Student: The target is a cyclophilin-like domain-containing protein from Actinomycetes.

Target sequence: MSATRVRLSTPDAEIVVRTADNPTSRDFVAKLPLTLTFEDFAGKEKISHLPERLTTGGSPGSVTRNGALIYYKPCSHLGFYYNADGGHDDDVITIGDIESGMRQLDHLEQGPVTVEVIE

Starting minibinder: DIERRLRGATAQEIADEMQRALKENPDFPEYKKYARILRNLRAKITGDSPKERAELRKAYLSFLKFARQ

This is the structural model for those sequences.
């Protein structure tokens, strides 16, 4: 089954995410395109607070891992893990995994990021 | 400033200061995430390496930023 892909881009960066199959990831895709800003969180992830909360019913928690794009329920933020601790968290829902552009994560902090569906 | 002071502190001292600050600031959305991060970093302290200090400084400075929002 082919997964929907999402592109996050700036003038200097392009990151492609292969989305997971859960209600939260589908709600995220349905709300695209978005323009988001990212910042570092604790040396663990690059995060962006979403303008609207995503639906979370029926979506499992996850084991944190590098290269995952996640939604954190308590704060309604997206996050890209680059220094994950590897623990399970019921509040961390997988939105997808980076397919390309992992080395460009720091570029997301430099200005507004366009987020759009590409498949 | 706090960044300068933290550069002179040991990993254990930074961890202890962050623990006190979390106890004093429990009512913000990211609290559980920072508490988990500190617990994991503290459990990994084996000495006072530059890497351990740097990770704890990043976590604590991040906490101070978000706790004030």
């Amino acid at each position: 089954m082919s997964a929907t892909r999402v592109r996050l881009s700036t003038p200097d960066a392009e990151i492609v995410v292969r989305t997971a199959d859960n209600p939260t990831s589908r709600d995220f895709v349905a709300k695209l395109p978005l323009t988001l800003t990212f910042e570092d969180f604790a040396g663990k992830e690059k995060i962006s607070h979403l303008p609207e909360r995503l639906t979370t019913g029926g979506s499992p928690g996850s084991v944190t891992r590098n290269g995952a794009l996640i939604y954190y329920k308590p704060c309604s933020h997206l996050g890209f893990y680059y220094n994950a601790d590897g623990g399970h968290d019921d509040d961390v829902i997988t939105i997808g995994d980076i397919e390309s552009g992992m080395r460009q994560l720091d570029h997301l902090e430099q200005g507004p990021v366009t987020v759009e569906v590409i498949e | 400033d706090i960044e300068r002071r933290l550069r002179g502190a040991t990993a254990q001292e930074i961890a202890d200061e962050m623990q006190r600050a979390l106890k004093e600031n429990p009512d913000f959305p990211e609290y559980k995430k920072y508490a988990r991060i500190l617990r994991n970093l503290r459990a990994k302290i084996t000495g006072d390496s530059p890497k351990e200090r740097a990770e704890l400084r990043k976590a604590y400075l991040s906490f101070l930023k978000f706790a004030r929002q």

Every structure and outcome here is predicted, and none comes from a measurement. What does the binder mutation Q69R do?

Tutor: Predicted binding is improved. Gln69, at the binder's tail, has no lasting target contact, whereas the longer, positive Arg69 forms a salt bridge with target Glu39. The mutation is kept.

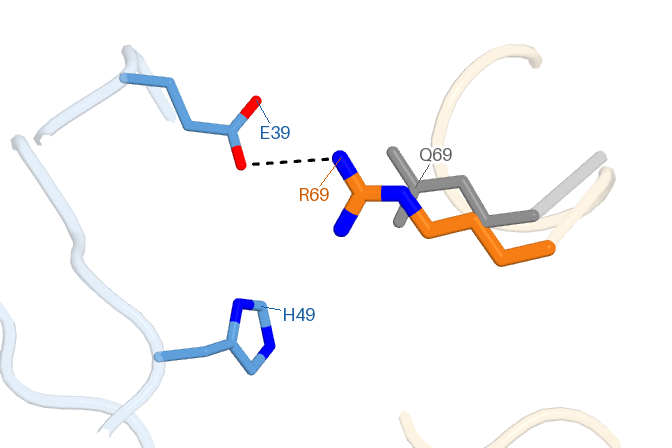
Q69R near target Glu39 and His49, with the old side chain gray, the new one orange and target residues blue. Dashes in these pictures mark polar contacts in a single prediction; the discussion ignores those that don't recur across predictions.

Student: What about Y34F, in the binder's third helix?

Tutor: It brings a large predicted gain and is carried forward. Tyr34 rests against target Phe41; Phe34 also reaches Ala42, and binder Lys58 now meets target Gly43. This nonpolar patch probably suits a ring without a hydroxyl.

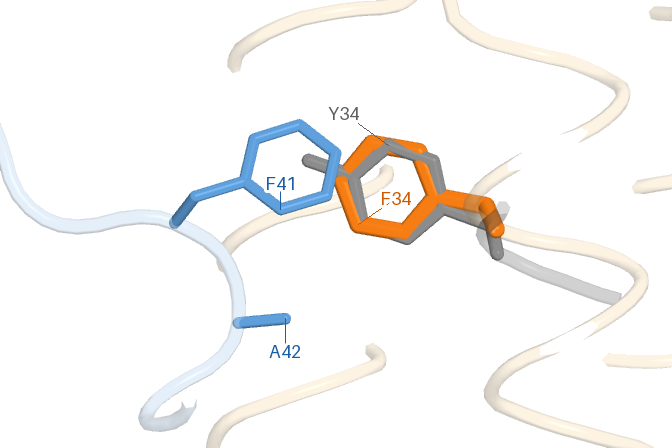
Y34F beside target Phe41 and Ala42.

Student: And K33R, next door?

Tutor: Predicted binding is essentially unchanged, so Lys33 stays. Both side chains lie against target Phe41 and Tyr72, pair with Glu45 and hydrogen-bond to His77. Arginine adds a hydrogen bond to target Tyr81, and binder Glu30 takes over the packing against His77, without net benefit.

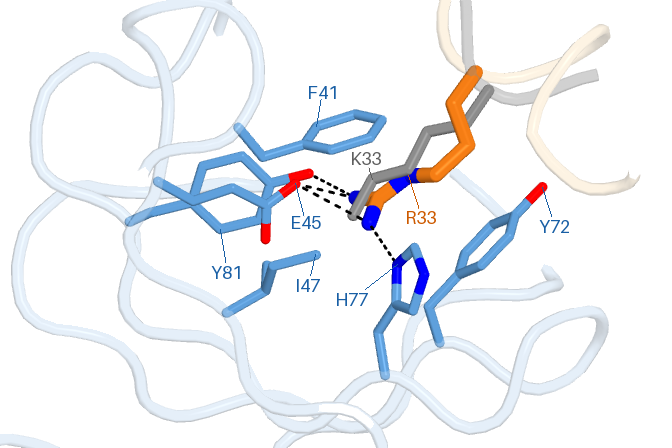
K33R among target Phe41, Glu45, Tyr72, His77 and Tyr81.

Student: What happens with F34I and K58V together?

Tutor: The mutant scores far below the best design so far. It has no reliable placement on the target, so its contacts are unknown. Replacing the ring beside target Phe41 and Ala42 could matter, as could shortening the fourth-helix side chain beside Gly43.

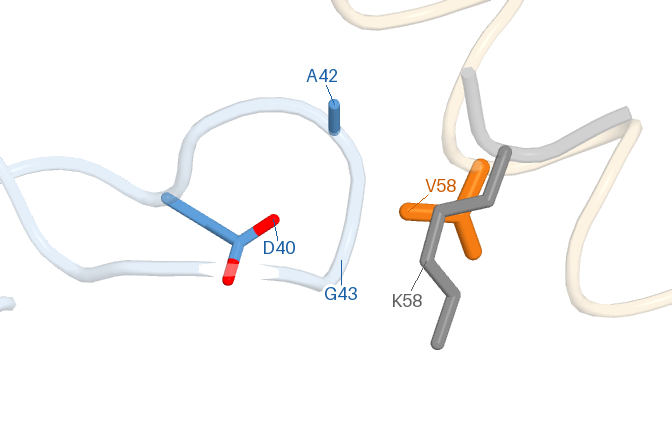
K58V near target Asp40, Ala42 and Gly43.

Student: How does E30L fare, in the loop before the third helix?

Tutor: Predicted binding is reduced. Glutamate and leucine both touch target Phe41 and Cys75, so the contacts leave the loss unexplained.

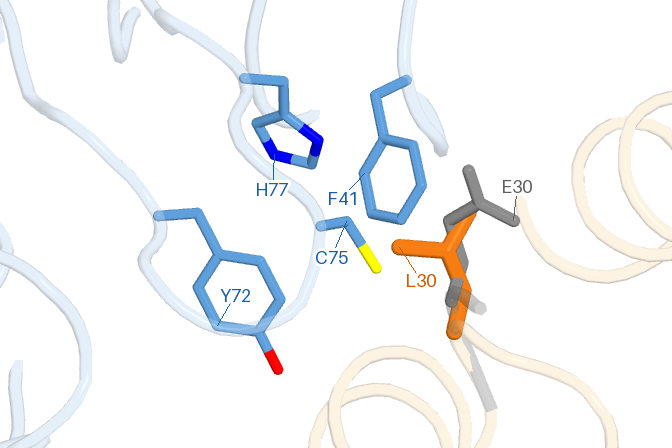
E30L with target Phe41, Tyr72, Cys75 and His77.

Student: And R36Y with N40H, both in the third helix?

Tutor: That is a large predicted loss, with no dependable model of the complex. Before, Arg36 forms a salt bridge with target Asp89, and Asn40 hydrogen-bonds to target Asp85. Rings may suit this acidic loop poorly, but neither mutation can be blamed alone.

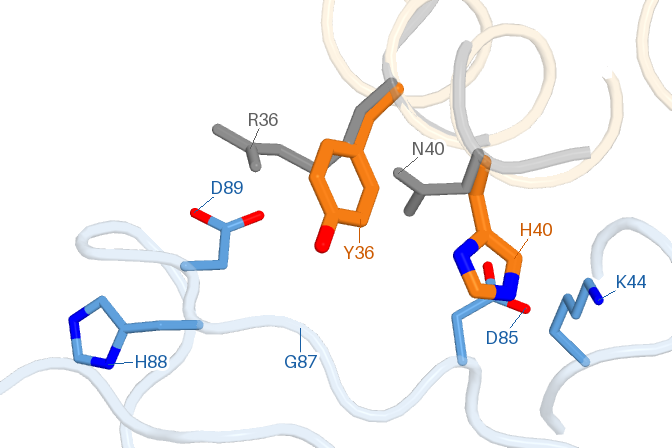
R36Y and N40H laid onto the earlier pose, near target Asp85, His88 and Asp89.

Student: What does K33H do?

Tutor: It scores below the best design so far. Histidine still touches target Phe41 and Tyr72, but loses His77 and offers Glu45 a hydrogen bond in place of a salt bridge. Since arginine is tolerated, length and positive charge seem to matter here.

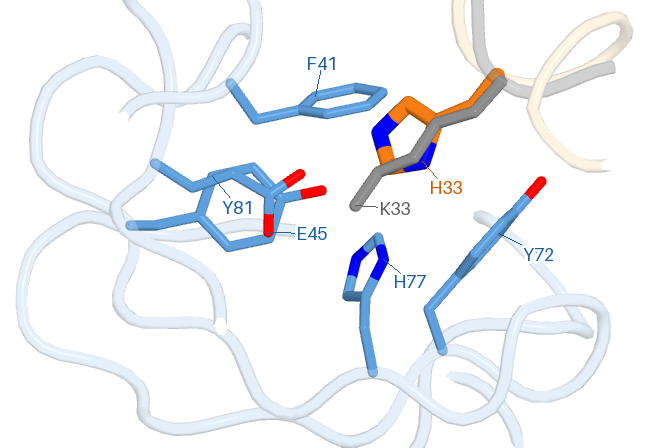
K33H among target Phe41, Glu45, Tyr72 and His77.

Student: What about F66H, in the fourth helix?

Tutor: Predicted binding is sharply reduced. Phe66 lies across target strand residues Glu39, Phe41 and Ile47, while the smaller, more polar histidine keeps only Phe41. Binder Arg69 also loses its salt bridge to Glu39.

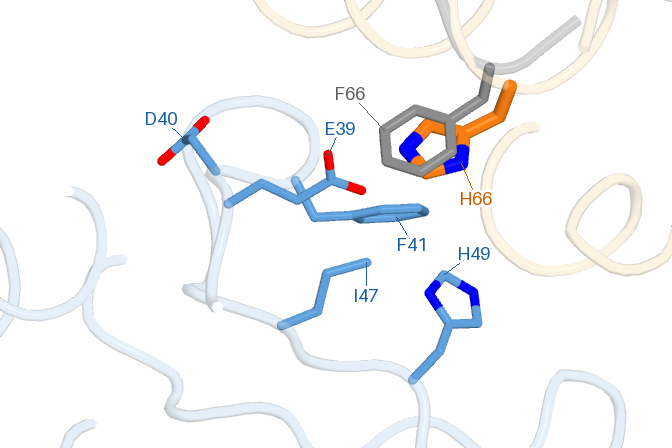
F66H facing target Glu39, Phe41 and Ile47.

Student: And F66L?

Tutor: A large predicted loss follows here too. Leucine retains only target Phe41, and binder Lys33 stops packing against target His77. Hydrophobicity alone appears insufficient; spanning this surface probably takes the broad phenyl ring.

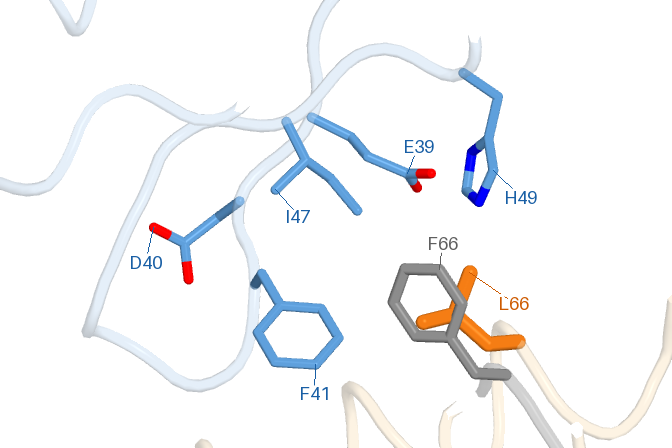
F66L facing target Glu39, Phe41 and Ile47.

Student: How about the neighboring K65Y?

Tutor: The mutant scores far below the best design so far, and its position on the target is uncertain. Lys65 makes a salt bridge with target Glu39, which uncharged tyrosine cannot supply. That is a plausible cause, though the ring's bulk may contribute.

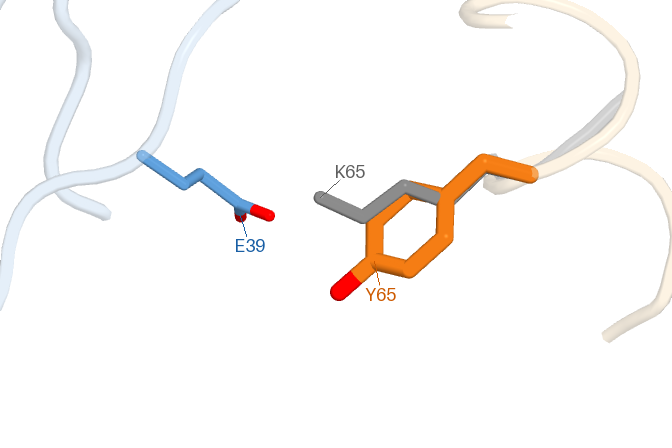
K65Y laid onto the earlier pose, beside target Glu39.

Student: What comes of K33V with A59I?

Tutor: Predicted binding is greatly reduced. Val33 keeps target Phe41 and Tyr72 but gives up Glu45 and His77. In the fourth helix, Ile59 presses on target Ala42, which alanine only grazes. Binder Ile37 loses target Phe41 and binder Phe66 loses target Glu39, although other contacts appear. Either the missing charge or the added bulk could be responsible.

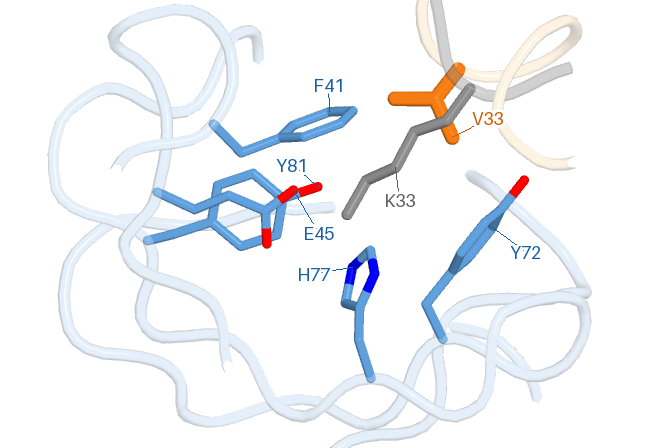
K33V among target Phe41, Glu45, Tyr72 and His77.

Student: And K32A with R36K, in the third helix?

Tutor: They score about level with the best design so far and are not kept. Ala32 drops the salt bridge to target Asp91. Lys36 preserves the one to target Asp89 and hydrogen-bonds to the backbone of His88. The Asp91 pairing may be dispensable, or the mutations may offset each other.

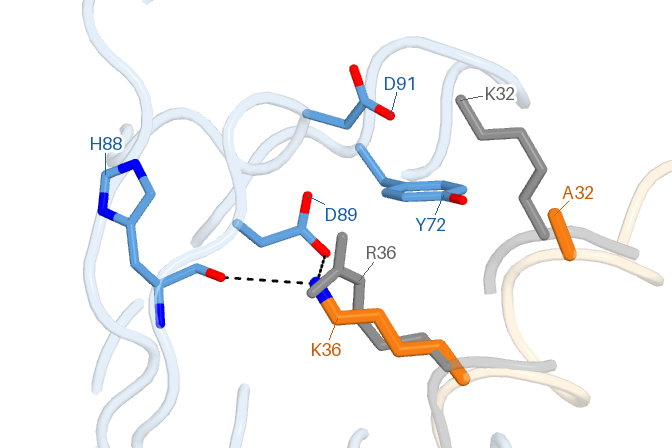
K32A and R36K near target His88, Asp89 and Asp91.

Student: What about I37V with K58R?

Tutor: This is a predicted gain, and both are carried forward. In the third helix, the smaller Val37 keeps target Ala42 and Lys44 but leaves Phe41. Arg58 still touches target Gly43 and adds a salt bridge to Asp40 and a hydrogen bond to Tyr82, while approaching the like-charged Lys46. The mutant doesn't reveal which change helps.

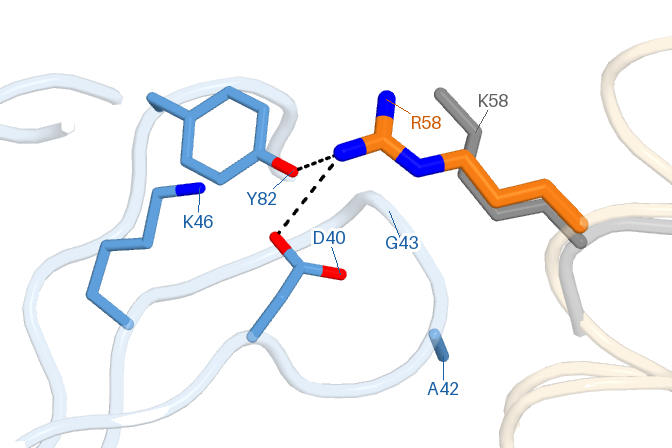
K58R among target Asp40, Gly43, Lys46 and Tyr82.

Student: What does P50E do?

Tutor: It leaves predicted binding about the same, so Pro50 remains. Neither residue makes a lasting target contact from this part of the fourth helix.

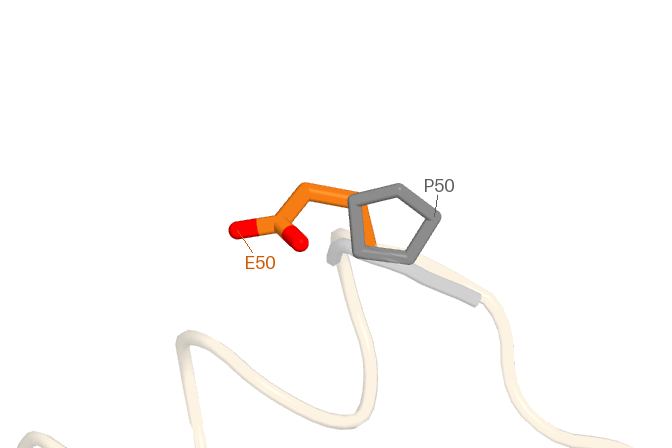
P50E, with no target residue close enough to draw.

Student: And R58V?

Tutor: There is no clear predicted change, and Arg58 stays. Valine merely brushes target Ala42 and Gly43, giving up Asp40 and Tyr82 but also escaping Lys46. Arginine's contacts therefore seem to bring little net benefit. That hints, without proof, that I37V drives the earlier paired gain and F34I the earlier paired loss.

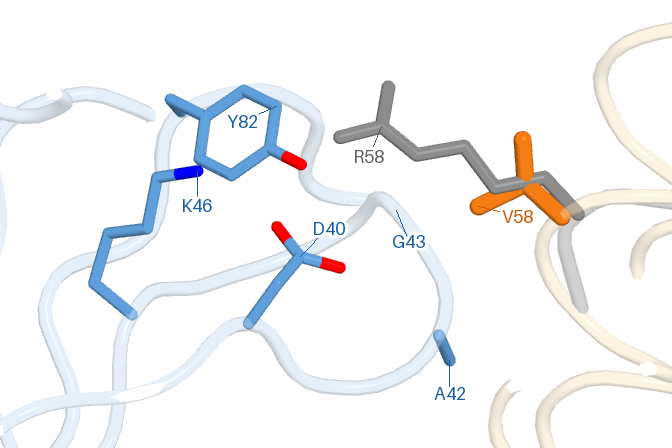
R58V with target Asp40, Ala42, Gly43, Lys46 and Tyr82.

Student: How does A59F fare?

Tutor: It scores far below the best design so far. Phe59 leans on target Ala42, but binder Val37 loses that contact, and binder Lys33 and Arg36 stop packing against target His77 and Asp89, respectively. New salt bridges elsewhere don't compensate. Bulk here probably shifts the binder, which would also fit the mutant containing A59I.

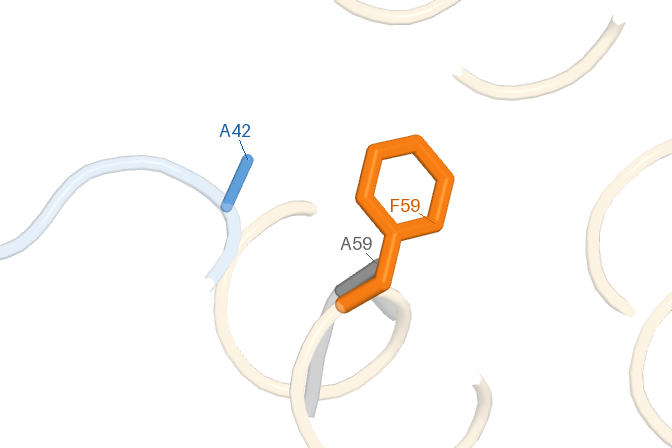
A59F beside target Ala42.

Student: What about F66P?

Tutor: The predicted loss is large, and no trustworthy bound arrangement emerges. Proline removes the ring covering target Glu39, Phe41 and Ile47. Lacking a backbone amide hydrogen, it may also disrupt the helix.

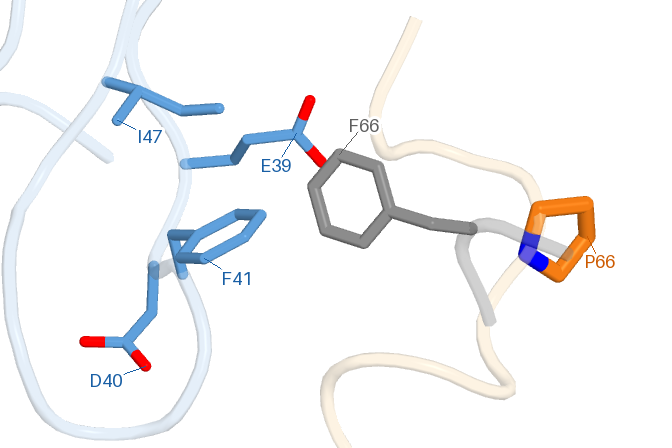
F66P laid onto the earlier pose, near target Glu39, Phe41 and Ile47.

Student: And E30L combined with K33R?

Tutor: Predicted binding is strongly reduced. Leu30 keeps target Phe41 and Cys75, while Arg33 keeps lysine's partners and adds target Tyr81. Binder Lys44 loses a salt bridge to target Asp85. On an earlier design, E30L alone is a loss and K33R is neutral, but the contacts don't readily explain so large a drop.

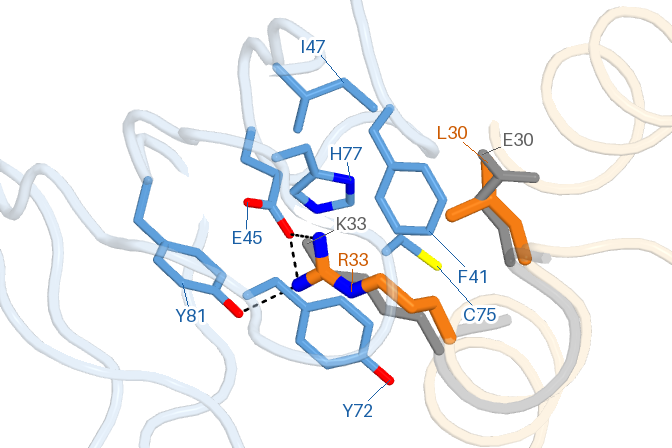
E30L and K33R among target Phe41, Glu45, Cys75, His77 and Tyr81.

Student: Which design is best overall?

Tutor: The one carrying Y34F, I37V, K58R and Q69R, which scores far above the start and has a confidently predicted interface.

Its sequence: DIERRLRGATAQEIADEMQRALKENPDFPEYKKFARVLRNLRAKITGDSPKERAELRRAYLSFLKFARR

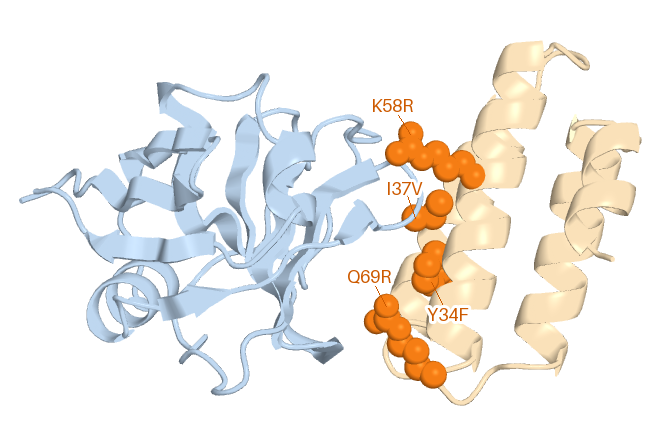
The final complex, with the target pale blue, the binder pale orange and side chains that differ from the start as orange spheres.

Student: What does this target want from a binder?

Tutor: The predictions favor a nonpolar core around target Phe41 and Ala42, with phenylalanine at binder positions 34 and 66, a compact side chain such as valine at 37, and little bulk at 59.

Around that core, they favor positive side chains facing the target's acids: lysine or arginine at 33 for Glu45, Lys65 and Arg69 for Glu39, and probably a positive residue at 36 for Asp89. Binder position 30 does better with glutamate than leucine, while 50 and 58 appear more tolerant.

They argue against a hydroxyl on the ring at 34, a short, uncharged side chain at 33, a large one at 59, tyrosine at 65, and giving up the phenyl ring at 66.